# Sequence changes in a minibinder against phosphoheptose isomerase

The target was phosphoheptose isomerase from unclassified Candidatus Omnitrophota.

Target sequence: MKGKVISYFKESVRVKNEFFTRNIEEIIQAVEVLRRCLVEEKRCVFVFGNGGSAADSQHFAAELVGRFRKHRRPLPVYALTTNTSTLTAVGNDYSFEEIFRRQLEAFLKPGDVVIAISTSGLSPNVISGVELARKMGACVISLTGKDGGKLKEISDICLVVSSPHTSIIQEVHIMCLHVFSYLIEESLSS

Starting binder sequence: SSRRLSRAEIIAILLELFLEDIRRTFASSSDFDDDDDAELLEELIEEVEENFEEYIREEEEKERQ

Co-folded model of the target and the binder:
């Protein structure tokens, strides 16, 4: 039991260390895109994913609408993962593949940003949302894992956690979203 | 008003959050409770700091060029 916990902890740290140092340029680029979008252009960010990535999506939105560490004005970040009536209606009446795409069609505007989260990079409903977001003129940031999958090919910025383990990929994703939250908040401080 | 953060600021904040994450995970686990575990924590922190120090040195060298 303890040996497996230690091994998991060490691997989680190793993967995070590798990810942040290998992807530092992409992280810097993503932060600047988000800062310009939310702070300068006063446009919206939409964030979505399935399962644990749905939880990460609404966690991130809460940090920007609420706060991460410092008091500042709310920033318009919308998680597409929270309205169970919308999700079940679209899933039942159209398809599960469309649950994010249809919300984006209703709300997304040119110059908005999407954050698409998929540990495989292959989730069909996430890909469908990203494909529409591109056509609508939004910038696409994706948080992926493994080899980045299809999302790597169709995102403007794709952050790939090189690990086969979904739970570790998700740990890196939530930490990356915390990094975004902190840096965006710091950009507002004088 | 807002400002663009420098690369050095971004790297420093990333390191700060990463070290906090490591320490928080260690502190919250009842399985990490002896001197060998504390030594593991120190080793992991040093490893992360050394890796980020390499990037800091590279940024400083770019400034000199």
């Amino acid at each position: 039991m303890k040996g497996k916990v230690i091994s998991y902890f060490k691997e989680s740290v190793r993967v995070k260390n590798e990810f942040f140092t290998r992807n530092i340029e992409e992280i810097i680029q993503a932060v600047e895109v988000l800062r310009r979008c939310l702070v300068e252009e006063k446009r919206c960010v939409f964030v979505f994913g399935n399962g644990g990535s749905a939880a990460d999506s609404q966690h991130f939105a809460a940090e920007l609408v609420g706060r991460f560490r410092k008091h500042r004005r709310p920033l318009p970040v919308y998680a597409l993962t929270t309205n169970t009536s919308t999700l079940t209606a679209v899933g039942n009446d159209y398809s599960f593949e469309e649950i994010f795409r249809r919300q984006l069609e209703a709300f997304l505007k040119p110059g908005d940003v999407v954050i698409a989260i998929s540990t495989s990079g292959l989730s069909p409903n996430v890909i469908s949302g990203v494909e529409l977001a591109r056509k609508m003129g939004a910038c696409v940031i994706s948080l992926t894992g493994k080899d980045g999958g299809k999302l790597k090919e169709i995102s403007d910025i794709c952050l790939v956690v090189s690990s086969p383990h979904t739970s570790i990929i998700q740990e890196v994703h939530i930490m990356c979203l915390h990094v975004f939250s902190y840096l965006i908040e710091e950009s507002l401080s004088s | 008003s807002s400002r663009r953060l420098s690369r050095a600021e971004i790297i420093a904040i990333l390191l700060e959050l990463f070290l906090e994450d490591i320490r928080r995970t260690f502190a919250s686990s009842s399985d990490f409770d002896d001197d060998d575990d504390a030594e593991l924590l120190e080793e992991l922190i040093e490893e992360v700091e050394e890796n980020f120090e390499e990037y800091i040195r590279e940024e400083e060298e770019k400034e000199r060029q």

All structures and outcomes were computed rather than measured, with each change judged by comparing predicted interfaces.

## Trial 1: F18L

Binder F18, in helix 1, lay against target K16, N17 and M175 in the starting design, the first reference. With leucine in its place, predicted affinity rose, and this design became the reference. L18 kept K16 and M175 but left N17, while binder D31 gained a backbone hydrogen bond to target K2 and binder Y55 reached target I24. The smaller hydrophobic side chain may have let the binder settle more closely.

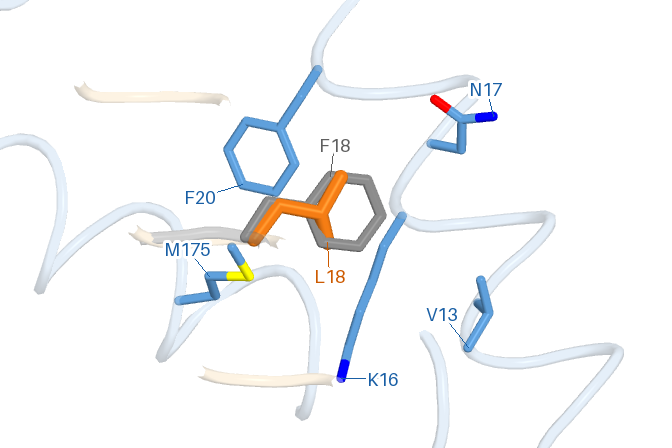
F18L near target K16, N17 and M175, with the old side chain in gray, the new one in orange and target residues in blue. Each close-up shows one of several predicted models, with close polar atoms joined by dashes; the description keeps to bonds found in a majority of the models.

## Trial 2: L17F, L18S, F26L and L40V

In helix 1, binder L17 had touched target V179 and Y182, L18 target K16 and M175, and F26 target F9. Binder L40, in helix 2, had met target K10. Predicted affinity fell sharply, and the changes were discarded. The binder could not be placed reliably. Added bulk at position 17 and a polar side chain at 18 may have spoiled the hydrophobic face, although neither was tested alone.

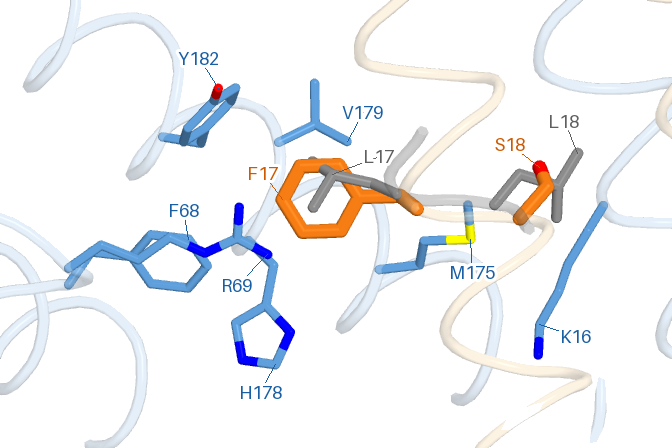
L17F and L18S with target K16, M175, V179 and Y182.

## Trial 3: L5K, E16D, D31N and D37I

Binder loop residues L5 and D31 had contacted target L183 and E186, and target K2 and V5, respectively. In the helices, binder E16 had formed a salt bridge with target R69, and binder D37 with target K2. The set was predicted to be highly damaging and was dropped. Binder K5 only grazed target E186, and the other new residues found no lasting partner. Losing both charge pairing and hydrophobic contact probably contributed.

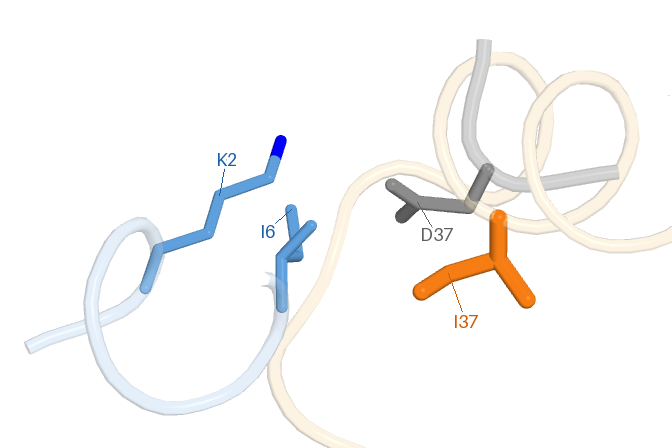
D37I with target K2 and I6.

## Trial 4: L18R

Arginine replaced binder L18, which had rested on target K16 and M175. Predicted affinity decreased, so leucine stayed. R18 kept those partners, reached target F20 and hydrogen-bonded to target N17, but the binder's central loop lost contacts with target K2, V5 and F9. A long, positive side chain beside target K16 may have shifted the binder, trading distant contacts for local ones.

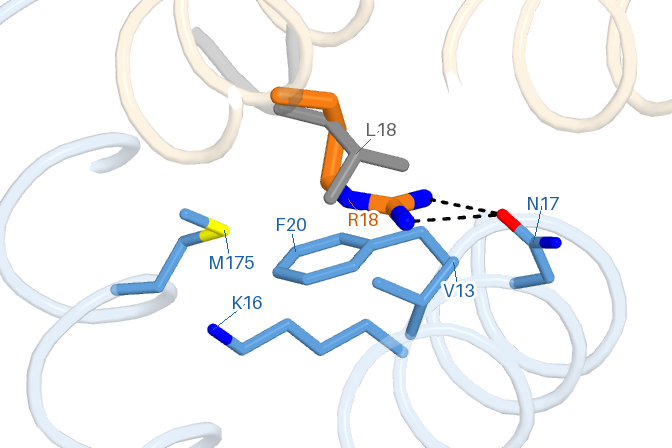
L18R among target K16, N17, F20 and M175.

## Trial 5: S2P, R7K, T25K and Y55V

Binder S2, in the opening loop, had only brushed the target. In helix 1, R7 had paired with target E25 and touched target I28, and T25 had met target F9. Binder Y55, in helix 2, had covered target T21 and I24.

The combination was predicted to be advantageous and became the reference. K7 kept the arginine's partners and added target I24, V55 retained target T21, and P2 made no persistent contact. Binder K25 left target F9 and sat near the like charge of target K16. A better fit at position 7 may have outweighed that repulsion, but no single change can be credited.

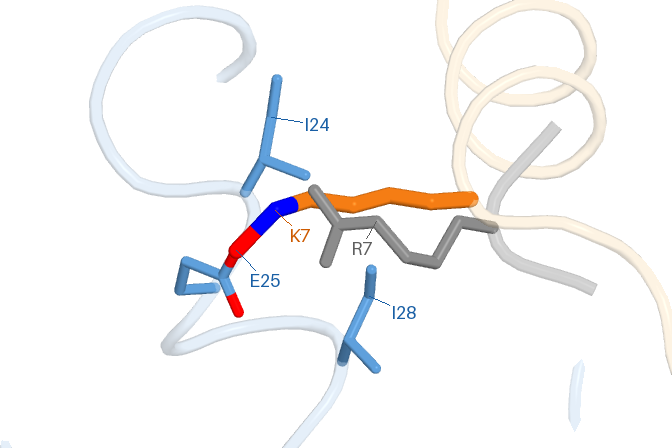
R7K beside target I24, E25 and I28.

## Trial 6: K7E, I10D, D31E and L40F

Binder K7 had formed a salt bridge with target E25, and nearby I10 had touched target I28. Binder D31 had engaged target K2 and V5, and binder L40 target I6 and K10. The variant was expected to be a much weaker binder and was set aside. No dependable arrangement emerged. Plausible causes include an acid facing target E25 and another against the nonpolar target I28.

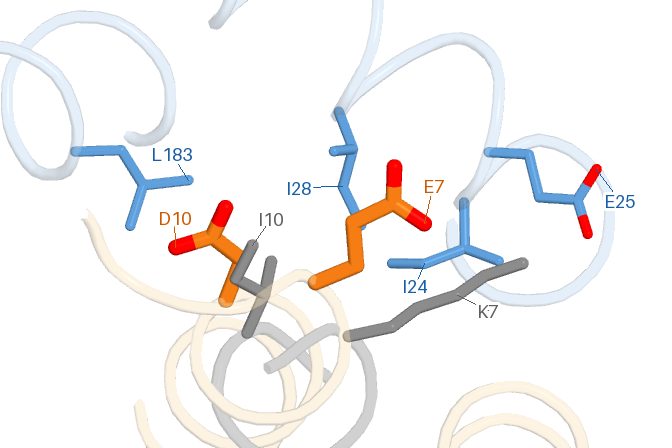
K7E and I10D with target I24, E25, I28 and L183.

## Trial 7: F32P

Binder F32, in the central loop, had covered a hydrophobic patch formed by target V5, I6 and F9. With proline there, predicted affinity fell, and the reference stood. P32 had no stable partner, and binder D31 and D33 lost their bonds to target K2. The phenyl ring appears to anchor the surrounding loop, although proline may also have altered the backbone.

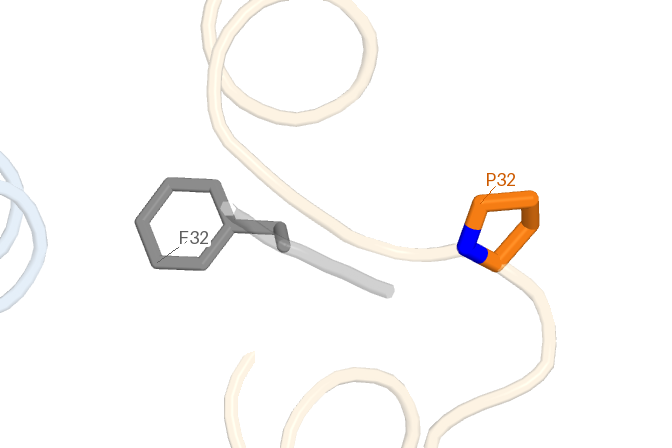
F32P, with the old binder laid onto the new pose and no target residue close enough to draw.

## Trial 8: I11V and F32H

This trial shortened binder I11, a helix 1 contact of target I24, and put histidine where F32 had met target V5, I6 and F9. The pair was predicted to be damaging and was not kept. V11 still touched target I24, whereas H32 left its patch and the loop lost the same contacts as with proline. That parallel suggests the smaller, more polar ring was a poor anchor, though I11V may have contributed.

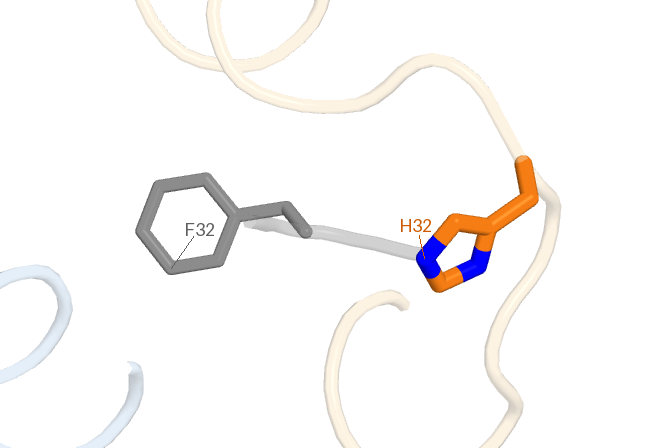
F32H, with the old binder superposed on the new pose and no target residue within drawing range.

## Trial 9: I11V, L14F, F32Y and F52E

Binder I11 and L14, in helix 1, had touched target I24 and V179, respectively. F32 had occupied the patch around target I6, and binder F52, in helix 2, had lain on target F20 and T21. A large decrease in predicted affinity left the reference unchanged. The binding geometry was uncertain, so crowding at position 14 and a charge replacing the ring at 52 remain only possible explanations.

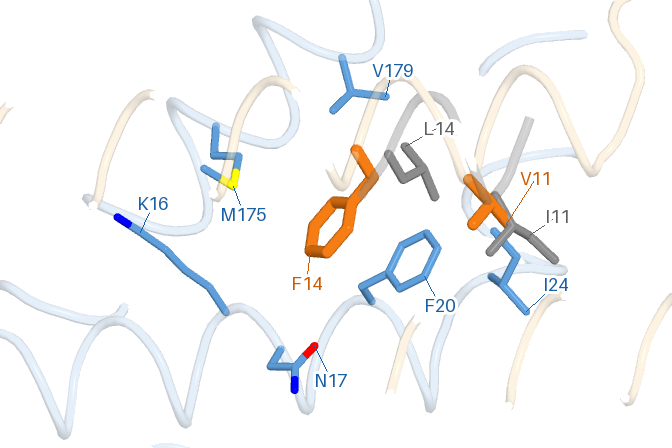
L14F and I11V near target F20, I24, M175 and V179.

## Trial 10: K7E and E47F

Binder K7 had lain along target I24 and I28 while pairing with target E25. Binder E47, in helix 2, had scarcely reached target N17. Predicted affinity fell steeply, and both changes were rejected. The complex could not be modelled with confidence. Repulsion between binder E7 and target E25 is a likely cause, but an effect of F47 cannot be excluded.

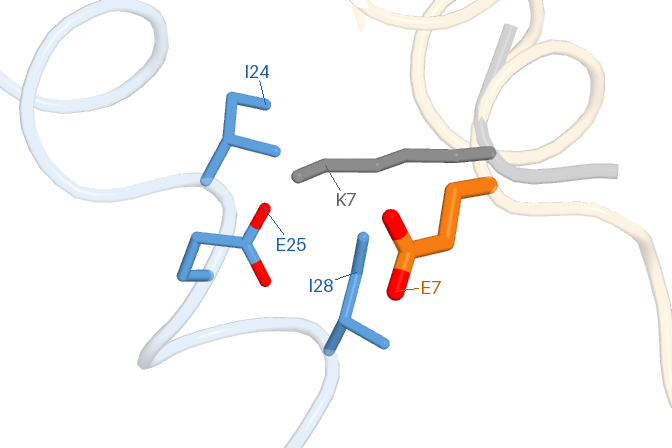
K7E beside target I24, E25 and I28.

## Trial 11: I10A, L18F, F26M and D31N

In the reference, binder I10 met target I28, L18 target K16 and M175, F26 target F9, and D31 target K2 and V5. This design was expected to be a weaker binder and was not adopted. Each new residue kept the old partners, with A10 adding target L183 and F18 adding target V13 and N17, while binder V48 lost target N17. These contacts do not readily explain the decline, although it agrees with the earlier preference for leucine at 18.

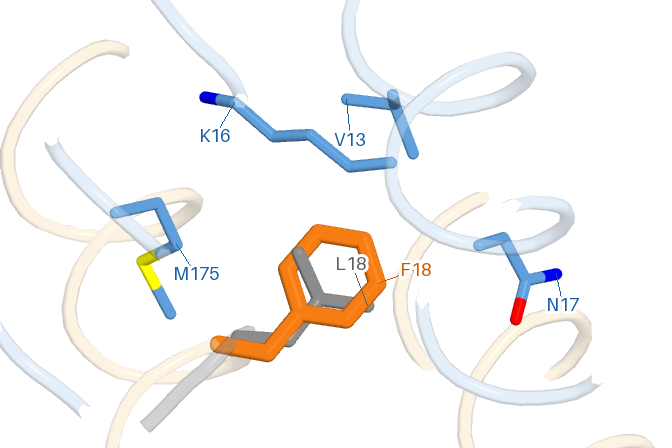
L18F among target V13, K16, N17 and M175.

## Trial 12: P2N and V55T

Binder P2 had lacked a regular partner, and V55 had rested against target T21. The changes were predicted to be tolerated, with essentially no difference, and the reference was retained. N2 also stayed free, and T55 only skimmed target T21. Both positions seem peripheral to the interface.

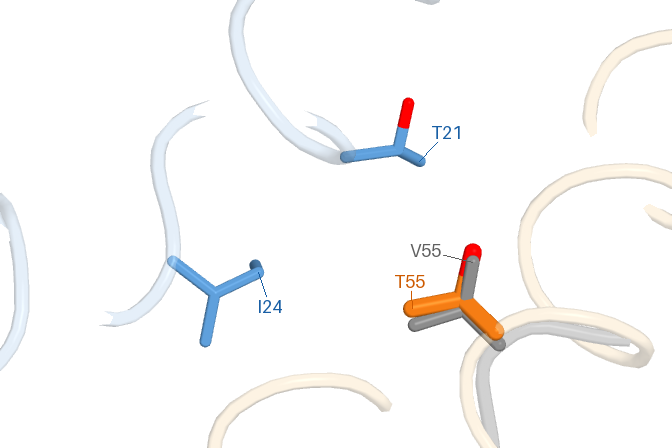
V55T next to target T21 and I24.

## Trial 13: K7M, L14V, S29K and F52Q

Binder K7 had paired with target E25, L14 had touched target V179, and F52 had covered target F20 and T21. Binder S29, in the loop, had grazed target V5. Predicted affinity decreased greatly, and the set was discarded. No trustworthy placement was found. Removing the charge at 7 while reducing hydrophobic surface on both helices may have been responsible.

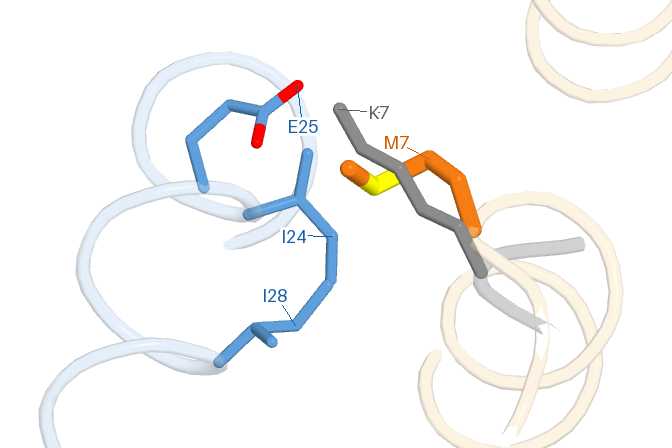
K7M with target I24, E25 and I28.

## Trial 14: I22F, K25R, F32I and F52Y

In helix 1, binder I22 had contacted target V13, and binder K25 had sat near target K16. The rings of binder F32 and F52 had lain around target I6 and F20, respectively. Together the changes were predicted to be severely damaging, and none was kept. The binder's position was unresolved. Since each residue broadly kept its chemical class, a mismatch of shape is a reasonable inference.

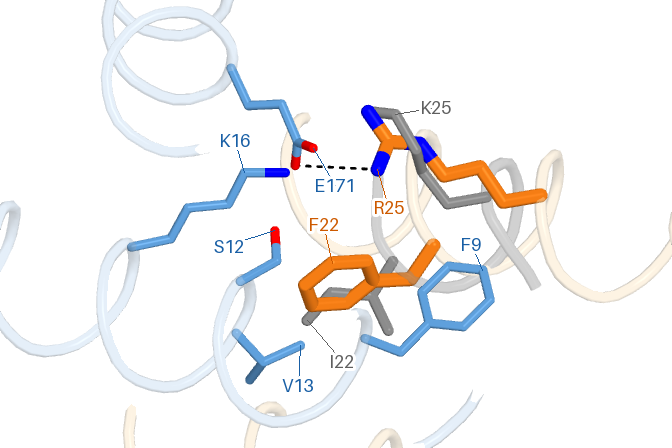
K25R and I22F near target F9, V13, K16 and E171.

## Trial 15: I10A, D31E, D37L and F52M

Binder D31 and D37 had both bonded to target K2, while binder I10 had touched target I28, and F52 target F20 and T21. The result was expected to be a far weaker binder, so the reference remained. Without a reliable model of the complex, the cause is unclear. Leucine at 37 cannot form a salt bridge, and the replacements at 10 and 52 may have loosened hydrophobic packing.

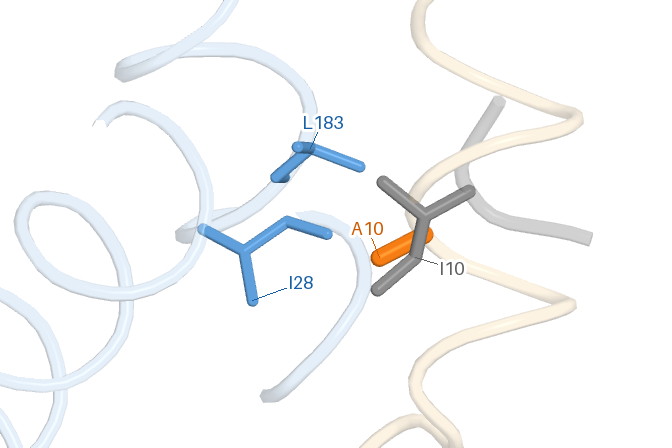
I10A with target I28 and L183.

## Trial 16: L18V, I22L, D33N and E47S

Binder L18 had met target K16 and M175, and I22 target V13. Binder D33 had formed a salt bridge with target K2, and E47 had brushed target N17. Predicted affinity fell, and the changes were dropped. V18 exchanged target K16 for target F20, N33 lost the salt bridge, and binder L17 left target Y182. Contacts at 22 and 47 were unchanged, pointing tentatively to the shorter side chain at 18 or the missing charge at 33.

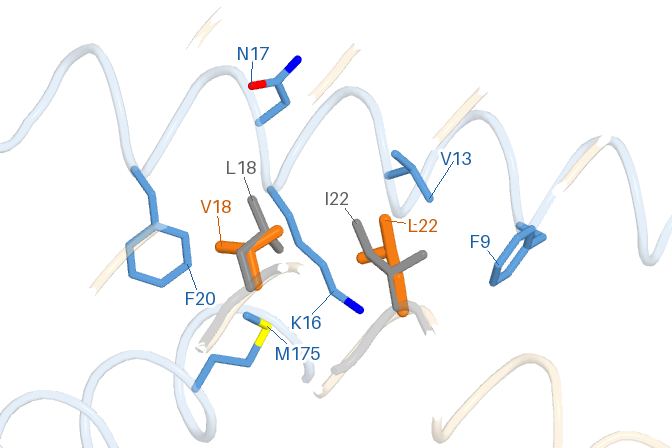
L18V and I22L among target V13, K16, F20 and M175.

## Trial 17: K7L, L14I, L18M and D21E

Along helix 1, binder K7 and D21 had formed salt bridges with target E25 and K16, respectively. Binder L14 had touched target V179, and L18 target K16 and M175. A large fall in predicted affinity ruled this variant out. Both salt bridges disappeared, although I14 added target F20 and M18 added target N17. Binder F26, D31 and N51 also lost interactions, while binder E16 and L17 gained some, suggesting an unfavorable shift of the whole binder.

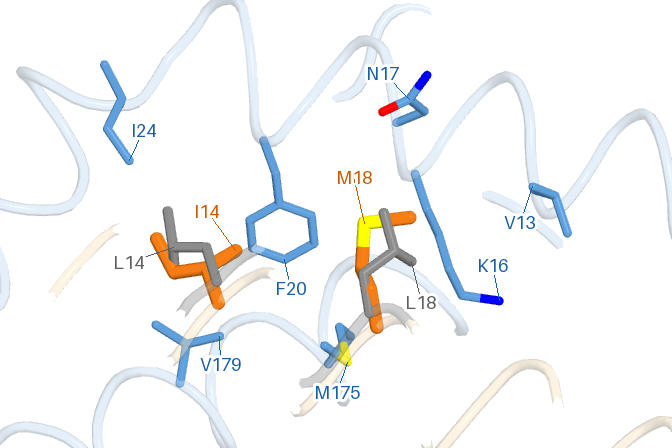
L18M and L14I near target K16, N17, F20, M175 and V179.

## Trial 18: D21N and N51S

Binder D21 had paired with target K16 and touched target M175. Binder N51, in helix 2, had hydrogen-bonded to target N17 and T21. Predicted affinity increased, and the design became the reference. N21 held target K16 through a hydrogen bond and stayed on M175, while S51 kept only the bond to target N17. Binder K25 no longer lay near target K16, though binder R24 approached the like charge of target R69. A neutral amide may suit the surface beside methionine, or serine may ease the fit of helix 2, but the effects were not separated.

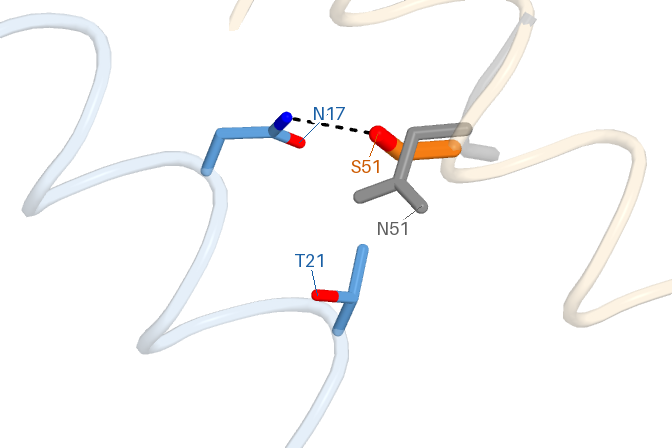
N51S beside target N17 and T21.

## Final design

The best design came from trial 18 and carried S2P, R7K, F18L, D21N, T25K, N51S and Y55V. Its predicted affinity was far higher than that of the starting design.

Final binder sequence: SPRRLSKAEIIAILLELLLENIRRKFASSSDFDDDDDAELLEELIEEVEESFEEVIREEEEKERQ

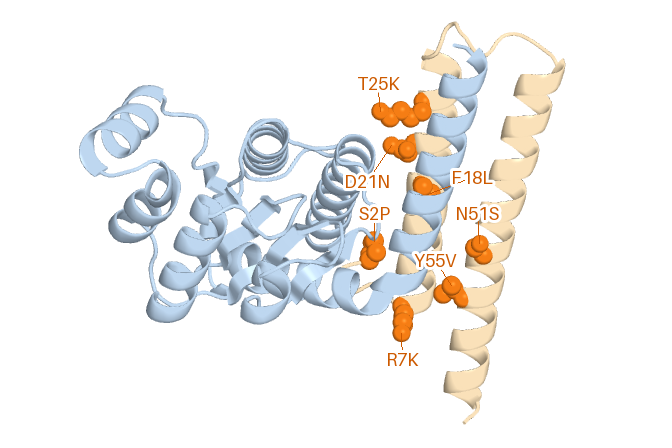
The final complex, with the target in pale blue, the binder in pale orange and side chains that differ from the start as orange spheres.

## What the target wants from a binder

The predictions favored an aliphatic face on helix 1, with binder I10, I11, I13, L14, L17, L18 and I22 covering a target surface that included V13, I24, I28, M175, V179, Y182 and L183. Leucine at 18 was preferred to both phenylalanine and arginine, even though those touched more of the target. In the loop, they favored phenylalanine at 32 on target V5, I6 and F9. Binder F52, on target F20 and T21, also appeared worth keeping, though it was only changed in combinations.

Around these hydrophobic contacts, the predictions favored a positive residue at binder position 7 facing target E25, and aspartates at 31, 33 and 37 around target K2. Neutral hydrogen-bonding residues at 21 and 51, introduced together, suited target K16 and N17. Binder positions 2 and 55 allowed some variation.

The predictions disfavored designs that removed or reversed the charge at 7, neutralized the acids near target K2, replaced binder F32, or put polar or bulkier residues into the aliphatic face. Much of that evidence came from combined changes, so it applies more firmly to these patches than to any one substitution.